Target, a PqqD family protein from Streptococcus: MKIKSGYMLNKLGNQFVVVAIGDRSKEFQGMIKLNESASFLWKRLEEEMKQDQLVAALQAEYELSEEVARRDVEAFLAILSQQGILAE

Starting nanobody: QVQLVESGGGLVQAGGSLRLSCAASGRTFSINLVGWFRQAPGKEREFVAAIDWSDGSTYYADSVKGRFTISRDNAKNTVYLQMNSLKPEDTAVYYCAASMIEFRPDDPKLYHYWGQGTQVTVSS

Folding the sequences together gives this model.
């Protein structure tokens, strides 16, 4: 799974924001605010990733249990999928 | 994981006030958005209010503007809903919900952590 092209992630102060650019902005309007851990997942999903790879990455970066990391990854992916942001 | 527990519901006369609390536990309360939704019997769940955890921005449904106030206490990991000038139509189960993103605060599909709810009953 991978984020579709046409989204730009920017850091603004202590927050991370995503906006659609180019032709994508006709399909997706508005600004998505992300905290640091959500922006970490977003950056990894700019390349092709499997769910278990995201779970392992989040565990290592934030020293989380597998249970906590998996729930956060599943919740994040569900939102991206529901909003049509994921290519797969 | 985030666990959300609502409290403060009860029976109150029309015109009265209640304060609901949503206590969060776990690490993900640093996620961006906490909201309140309500569901009356036989109706769909509707948005009430939300608060951005980072900058404190608030969002309200039109039906509660001027009567309800959402606030937060980050030290206690708790969000409050102060409900004033209550009407019988405010009778519902009130649910606390949380999201890792802030995008469309009135869309329940964007909230992935939910509490079990607390009953609010407003009598005439």
């Amino acid at each position: 799974m991978k984020i579709k092209s046409g989204y730009m992630l920017n850091k603004l102060g202590n927050q991370f924001v995503v906006v659609a650019i180019g032709d994508r902005s006709k399909e997706f309007q508005g600004m998505i605010k992300l905290n640091e851990s959500a922006s970490f997942l977003w950056k990894r999903l700019e390349e092709e990733m499997k769910q278990d790879q995201l779970v392992a990455a989040l565990q290592a970066e934030y020293e989380l249990s597998e249970e906590v990391a998996r729930r956060d990854v599943e919740a994040f992916l569900a939102i991206l999928s529901q909003q049509g942001i994921l290519a797969e | 994981q985030v666990q959300l527990v609502e409290s403060g519901g009860g029976l109150v006369q029309a015109g009265g006030s209640l304060r609901l609390s949503c206590a969060a536990s776990g690490r993900t309360f640093s996620i961006n958005l906490v909201g309140w939704f309500r569901q009356a019997p036989g109706k769909e769940r509707e948005f009430v209010a939300a608060i951005d955890w980072s900058d404190g921005s608030t969002y309200y449904a039109d039906s509660v503007k001027g009567r309800f106030t959402i606030s937060r206490d980050n030290a206690k990991n708790t969000v409050y809903l102060q409900m004033n000038s209550l009407k019988p139509e405010d009778t519902a189960v009130y649910y606390c919900a949380a999201s890792m993103i802030e995008f469309r605060p009135d869309d329940p599909k964007l909230y992935h952590y939910w509490g079990q709810g607390t009953q609010v009953t407003v009598s005439s």

The site spans a target strand carrying Ile32, Lys33 and Leu34, the loops beside it, and a helical face that includes Asp72, Phe76, Ile79 and Gln83. The nanobody's CDR3 loop lies across the strand and helices, with CDR1 and CDR2 alongside. Residues are numbered sequentially along each chain, not by an antibody scheme, and every edit is to the nanobody. All structures and outcomes here are computed predictions, and none comes from an assay.

## Variant 1

What follows from changing arginine 104 to tyrosine and leucine 110 to tyrosine? Arg104 hydrogen-bonds to the target's Gln83, and Leu110 rests against the same residue.

Result: The variant underperforms the starting design in silico and has no reliable pose. Losing the hydrogen bond or crowding Gln83 with rings could be responsible.

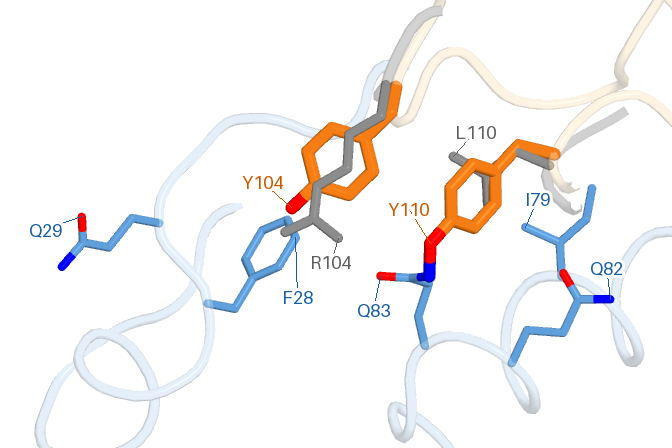
Leucine 110 to tyrosine and arginine 104 to tyrosine near the target's Ile79, Gln82 and Gln83, with old side chains gray, new ones orange and target residues blue. Each close-up shows one of several predicted models, with close polar atoms joined by dashes; the text counts only contacts that most of the models share.

## Variant 2

Does changing phenylalanine 29 to serine matter? This CDR1 ring has no consistent contact with the target.

Result: The modelled interaction is essentially unchanged, and the starting design stays. Ser29 makes a backbone hydrogen bond to the target's Asn35, with no evident net benefit.

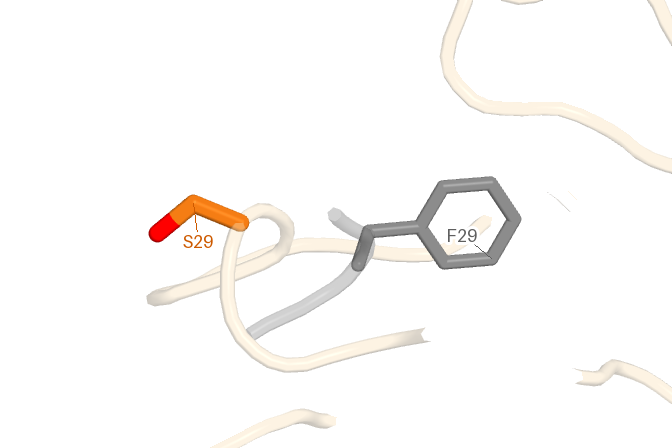
Phenylalanine 29 to serine, with the old binder laid onto the new pose and no target residue near enough to draw.

## Variant 3

How do isoleucine 101 to arginine, aspartate 107 to tyrosine and tyrosine 113 to aspartate fare together? Ile101 nestles among the target's Ile32, Leu34, Phe76 and Ile79. Asp107 grazes the target's Gln83, and Tyr113 hydrogen-bonds to its Asp72.

Result: The modelled interaction gets much weaker, and no pose can be trusted. A charge in a hydrophobic pocket and an acid facing Asp72 are both plausible causes.

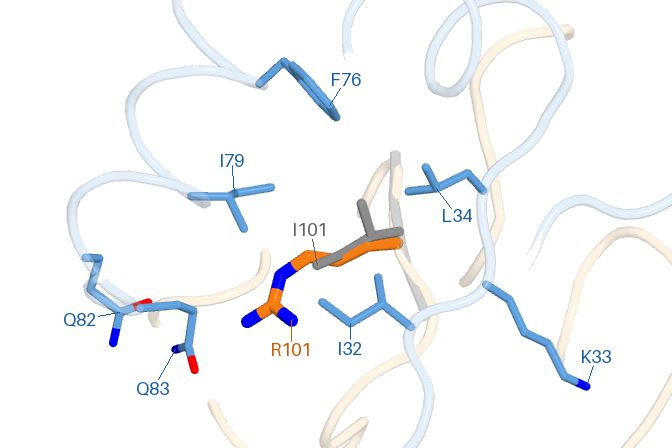
Isoleucine 101 to arginine near the target's Ile32, Leu34, Phe76 and Ile79, with the variant laid onto the earlier pose.

## Variant 4

What does phenylalanine 103 to tryptophan do? Phe103 lies against the target's Phe28, Gly30, Ile32 and Gln83.

Result: This variant underperforms in silico, with its placement uncertain. The double ring may be too large for the space between the target's loop and helix.

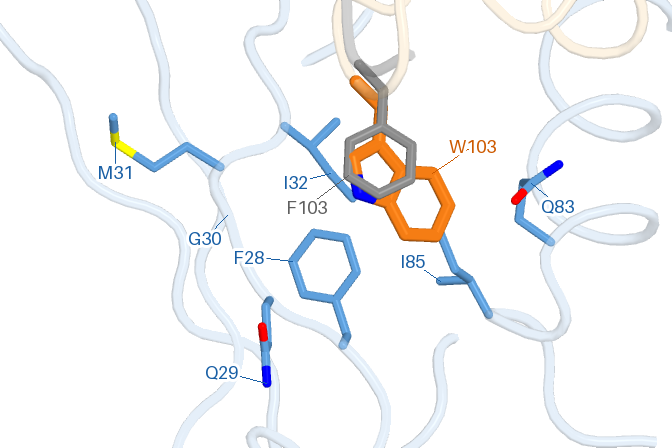
Phenylalanine 103 to tryptophan near the target's Phe28, Gly30, Ile32 and Gln83.

## Variant 5

What happens with arginine 27 to tyrosine and methionine 100 to leucine? Arg27 leans on the target's Leu64, while Met100 contacts its Ala38, Asp72 and Phe76.

Result: The modelled interaction gets stronger, and both edits enter the best design so far. Tyr27 meets the target's Val68, Leu100 sits against Asp72, Ala75 and Phe76, and the nanobody's Phe29 now reaches the target's Ser37. Branched leucine may fit the helix more snugly than flexible methionine, though neither edit is tested alone.

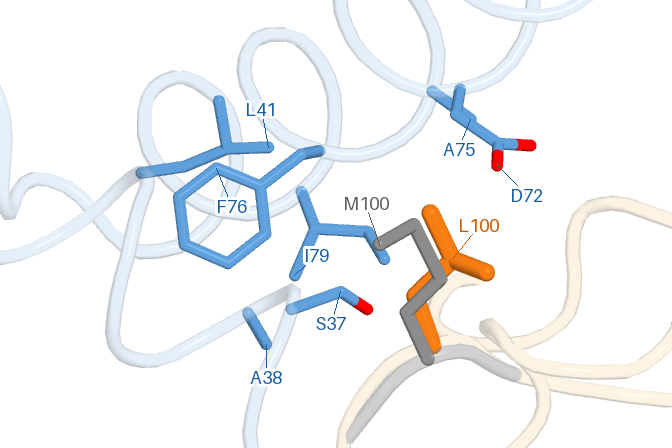
Methionine 100 to leucine near the target's Ala38, Asp72, Ala75 and Phe76.

## Variant 6

How does phenylalanine 29 to serine fare in this setting? Phe29 now lies against the target's Ser37, Tyr62 and Leu64.

Result: It underperforms the best design so far in silico. Ser29 only brushes the target's Asn35, so the ring's packing seems to be lost with nothing to replace it.

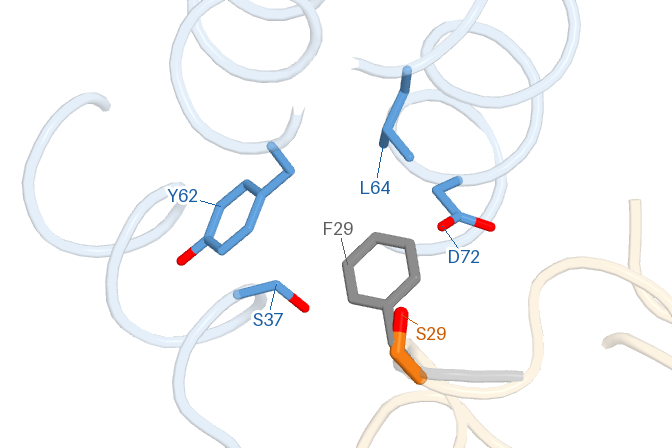
Phenylalanine 29 to serine near the target's Ser37, Tyr62 and Leu64.

## Variant 7

What comes of aspartate 52 to glutamine with isoleucine 101 to tryptophan? Asp52 lightly touches the target's Gln15 and Lys33, and Ile101 occupies the pocket lined by Ile32, Leu34, Phe76 and Ile79.

Result: The variant underperforms by a wide margin in silico and yields no dependable pose. Tryptophan may overfill the pocket, although removing a negative charge near Lys33 could also contribute.

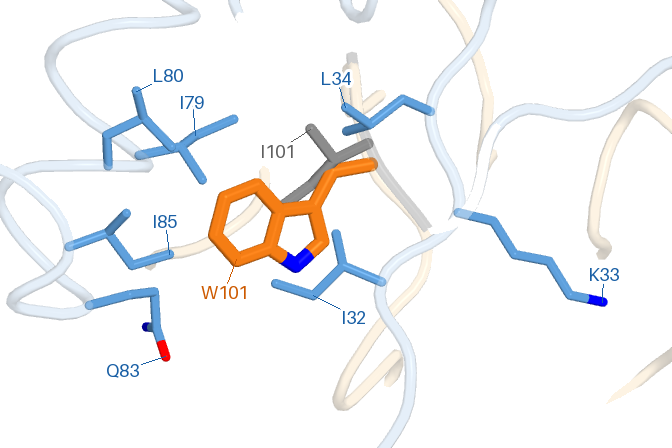
Isoleucine 101 to tryptophan near the target's Ile32, Leu34 and Ile79.

## Variant 8

What is the effect of leucine 100 to phenylalanine, aspartate 107 to asparagine and proline 108 to glutamine? Leu100 contacts the target's Asp72, Ala75 and Phe76. Asp107 skims its Gln83, and Pro108 has no regular partner.

Result: The modelled interaction gets far weaker, leaving the pose unresolved. The ring might crowd the helix, or losing proline might loosen CDR3, but the edits cannot be separated.

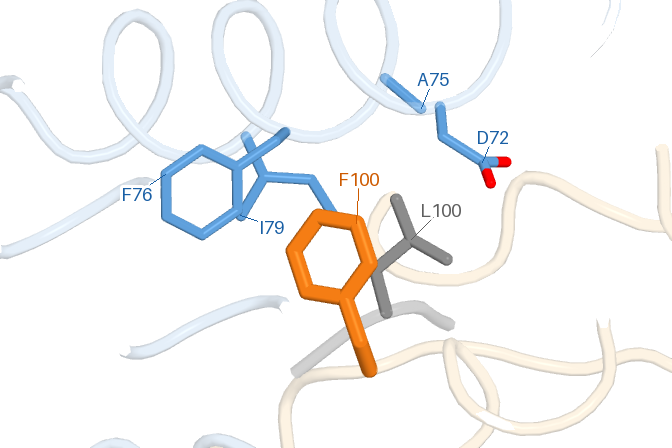
Leucine 100 to phenylalanine near the target's Asp72, Ala75, Phe76 and Ile79.

## Variant 9

Does serine 54 to asparagine make a difference? Ser54, in CDR2, just reaches the target's Gln15.

Result: The variant performs about level in silico and is not kept. Asn54 brushes the target's Asn35 instead, trading one faint contact for another.

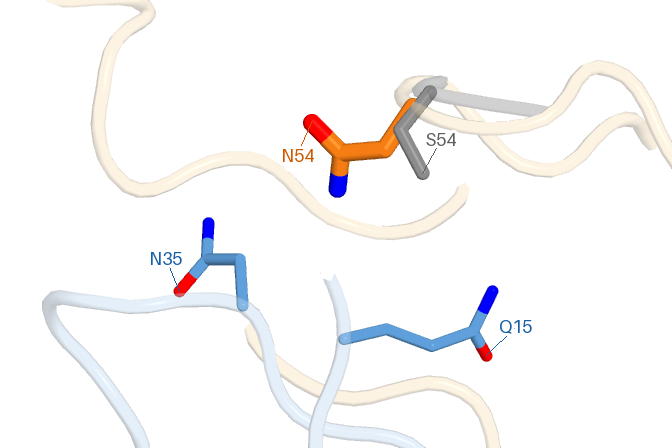
Serine 54 to asparagine near the target's Gln15 and Asn35.

## Variant 10

How does the design respond to tyrosine 27 to arginine plus glutamate 102 to tryptophan? Tyr27 rests on the target's Val68. Glu102 lies against its Lys33, forming a salt bridge and a backbone-to-backbone hydrogen bond.

Result: The modelled interaction gets weaker. Arg27 contacts Leu64 and Val68, while Trp102 keeps the packing and backbone bond but cannot form the salt bridge.

In CDR1, Phe29 leaves the target's Ser37, Ser30 loses a hydrogen bond to the target's Asp72, and Asn32 shifts its bond from the backbone of Lys33 to that of Asn35. Either set of losses could matter.

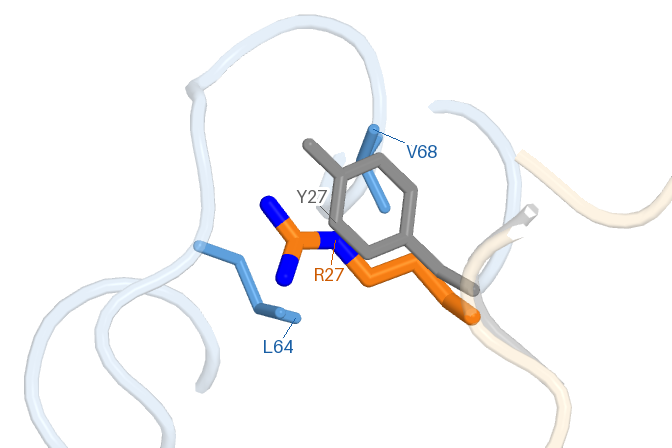
Tyrosine 27 to arginine near the target's Leu64 and Val68.

## Variant 11

What does glutamate 102 to tryptophan do by itself? Glu102 holds the target's Lys33 through charge, packing and backbone pairing.

Result: In silico, the variant underperforms. The backbone bond and packing persist, so the missing salt bridge is the likely cost in this setting.

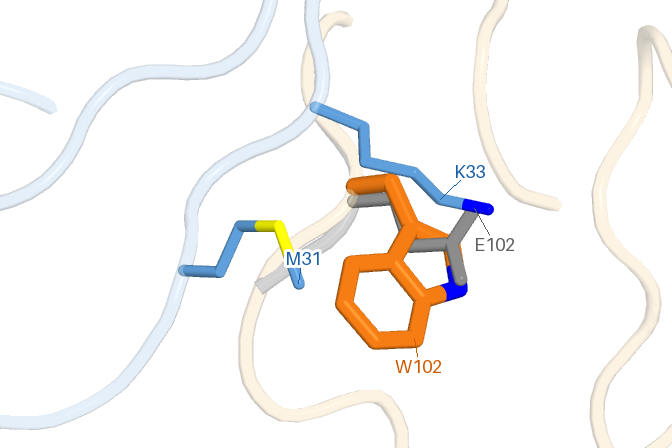
Glutamate 102 to tryptophan near the target's Met31 and Lys33.

## Variant 12

What about lysine 109 to arginine? Lys109 leans against the target's Gln82.

Result: The modelled interaction holds steady, and the edit is not adopted. Arg109 makes the same contact, as might be expected of another long, positive side chain.

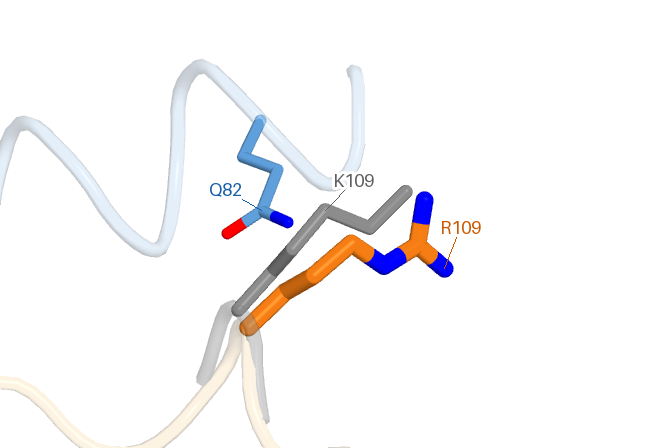
Lysine 109 to arginine beside the target's Gln82.

## Variant 13

How does leucine 100 to tyrosine play out? Leu100 sits against the target's Asp72, Ala75 and Phe76.

Result: The modelled interaction gets weaker. Tyr100 keeps those contacts and hydrogen-bonds to Asp72, which the nanobody's Tyr27 now also touches. The added contacts do not explain the decline, though the ring may be an awkward fit.

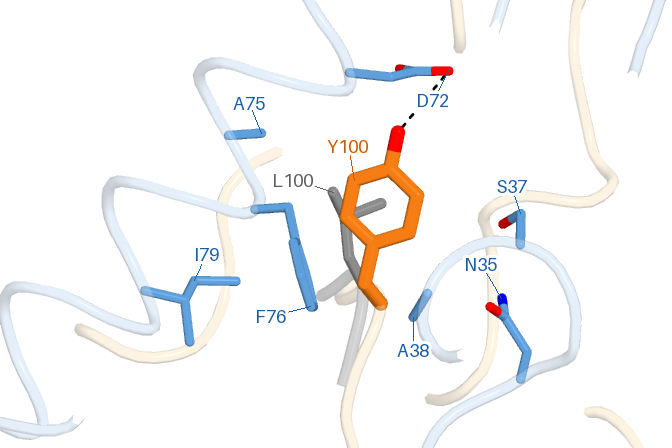
Leucine 100 to tyrosine near the target's Asp72, Ala75 and Phe76.

## Variant 14

What happens when serine 54 to aspartate, phenylalanine 103 to tyrosine and leucine 110 to glutamate are combined? Ser54 grazes the target's Gln15. Phe103 contacts its Phe28, Gly30, Met31, Ile32 and Gln83, and Leu110 also meets Gln83.

Result: Performance in silico is about the same, so none is carried forward. Tyr103 stays against Phe28, Met31 and Ile32 and hydrogen-bonds to the target's Gln29 backbone. Asp54 brushes Asn35, and Glu110 only skims Ile79 and Gln83. The new bond may offset lost packing.

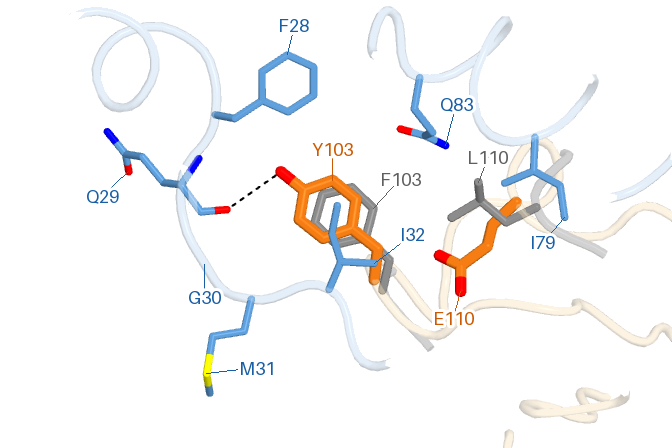
Phenylalanine 103 to tyrosine and leucine 110 to glutamate near the target's Phe28, Gln29, Ile32 and Gln83.

## Variant 15

What does leucine 110 to tyrosine do alone? Leu110 rests on the target's Gln83.

Result: The modelled interaction gets much weaker, with no credible pose. Since glutamate is tolerated here in variant 14, the ring's bulk is a likelier cause than the loss of leucine.

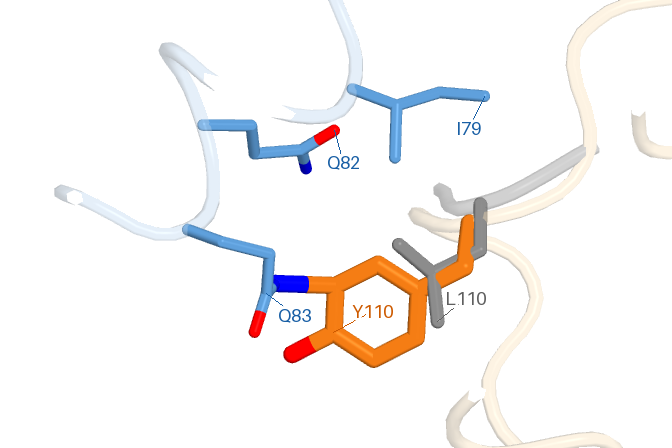
Leucine 110 to tyrosine near the target's Ile79, Gln82 and Gln83.

## Variant 16

What follows from tyrosine 59 to lysine? Tyr59, in CDR2, makes only glancing contact with the target's Lys33.

Result: This edit underperforms in silico. Lys59 finds no lasting target contact, and the nanobody's Glu102 loses its salt bridge to Lys33. The added positive charge may repel Lys33 or compete for the glutamate.

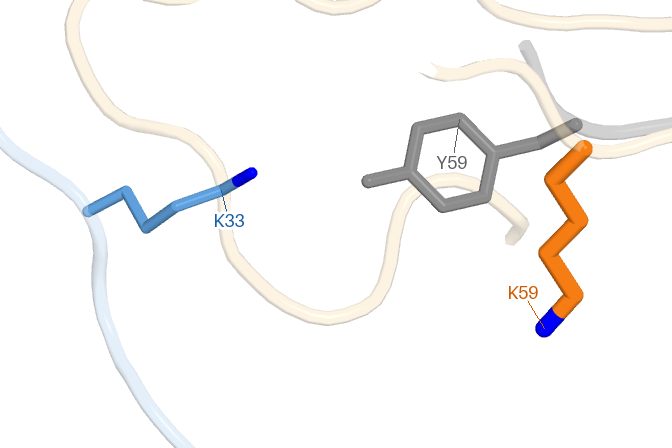
Tyrosine 59 to lysine near the target's Lys33.

## Variant 17

How do tyrosine 27 to arginine, phenylalanine 29 to serine and glutamate 102 to tryptophan behave together? Tyr27 contacts the target's Val68, Phe29 covers its Ser37, Tyr62 and Leu64, and Glu102 pairs with its Lys33.

Result: The variant outperforms by a large margin in silico, and all three edits enter the best design so far. Arg27 lies along the target's Leu64 and Val68, hydrogen-bonds to Ser37 and forms a salt bridge with Asp72. Ser29 makes a backbone hydrogen bond to Asn35, and Trp102 retains the packing and backbone bond with Lys33.

Nearby, the nanobody's Gln1 gains a backbone hydrogen bond to the target's Asp72. Its Asn32 switches from the target's Lys33 to Asn35, and its Ser30 gives up bonds to Asn35 and Asp72.

Only Ser29 separates this from variant 10, so removing the ring probably lets Arg27 reach Ser37 and Asp72. Yet Ser29 beside Arg27 changes little in variant 2, which has Met100 and Glu102. The gain appears to depend on the combination, and Trp102's share is unknown.

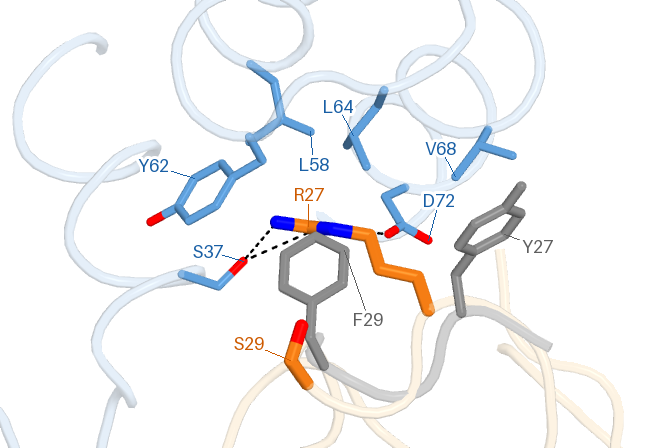
Tyrosine 27 to arginine and phenylalanine 29 to serine near the target's Ser37, Leu64, Val68 and Asp72.

## Variant 18

What does serine 54 to asparagine do in this background? Ser54 still makes only faint contact with the target's Gln15.

Result: The modelled interaction gets stronger, and Asn54 joins the best design so far. It lightly touches both Gln15 and Asn35 of the target. Such slight contacts do not readily explain why an edit that is neutral in variant 9 helps here.

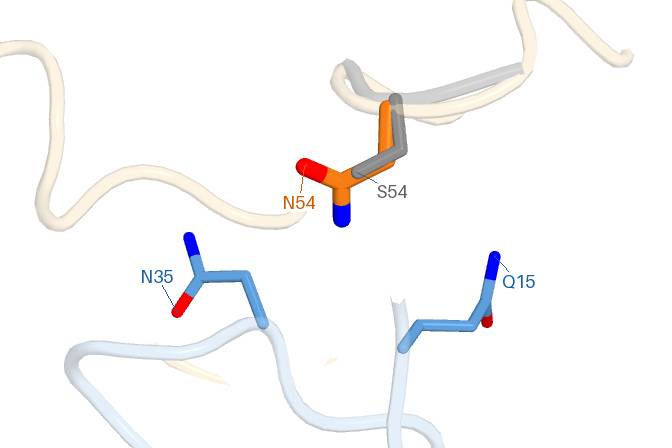
Serine 54 to asparagine beside the target's Gln15 and Asn35.

## Variant 19

What comes of serine 30 to isoleucine with isoleucine 31 to threonine? Ser30 skims the target's Asn35, Ser37 and Asp72, and Ile31 makes a backbone hydrogen bond to Asn35.

Result: The variant underperforms heavily in silico. Both new residues merely brush Asn35. The nanobody's Ser29 gains hydrogen bonds to the target's Ser37 and Asp72, but Arg27 loses Ser37 and Leu64, and Gln1 loses its bond to Asp72. CDR1 seems to shift into a less favorable arrangement.

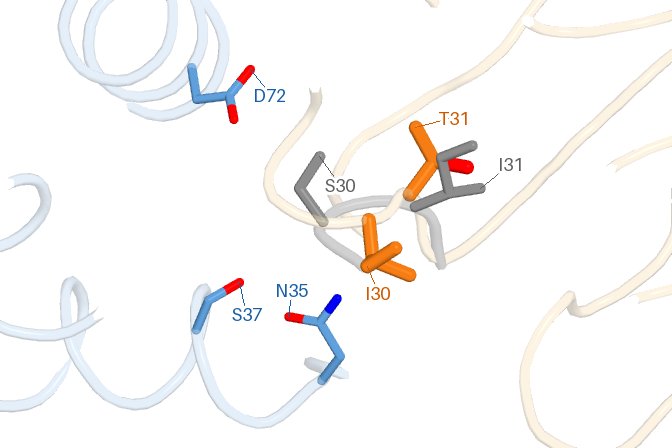
Serine 30 to isoleucine and isoleucine 31 to threonine near the target's Asn35, Ser37 and Asp72.

## The best design

Variant 18 is best overall: QVQLVESGGGLVQAGGSLRLSCAASGRTSSINLVGWFRQAPGKEREFVAAIDWNDGSTYYADSVKGRFTISRDNAKNTVYLQMNSLKPEDTAVYYCAASLIWFRPDDPKLYHYWGQGTQVTVSS

It far outperforms the starting design in silico, with a confidently predicted interface. It differs by Ser29, Asn54, Leu100 and Trp102, while position 27 is arginine again.

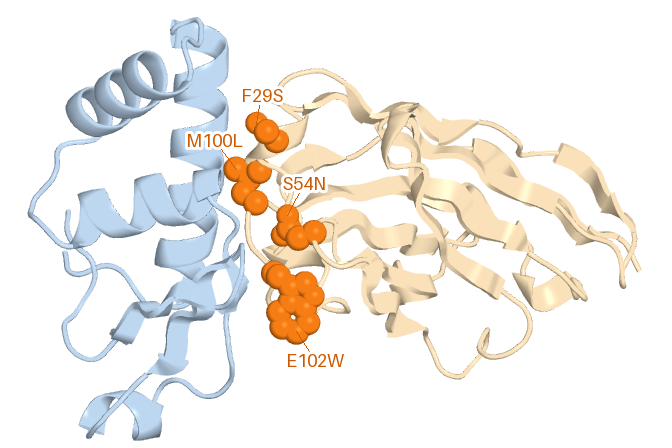
The whole final complex, with the target pale blue, the binder pale orange and side chains that differ from the start as orange spheres.

## What this target wants

The predictions favor a hydrophobic CDR3 core of moderate size: leucine at 100 against the target's Ala75 and Phe76, and isoleucine at 101 among its Ile32, Leu34, Phe76 and Ile79. Position 103 suits a single ring against the target's Phe28 and Ile32, and leucine at 110 suits its Gln83.

At the target's Lys33, they favor backbone pairing from position 102 and nearby negative charge, supplied in the best design by salt bridges from Asp52 and Asp55. Tryptophan at 102 is favored only alongside Arg27 and Ser29. That long, positive residue and its small neighbor, together with Ile31 and Asn32, let CDR1 engage the target's Asn35, Ser37 and Asp72. The nanobody's Tyr113 also bonds to Asp72, and asparagine at 54 helps in this setting.

The predictions disfavor tyrosine at 100 or 110, tryptophan at 103, lysine at 59, and isoleucine at 30 paired with threonine at 31. Arginine or tryptophan at 101 and phenylalanine at 100 also look risky, though each is tested only with other edits.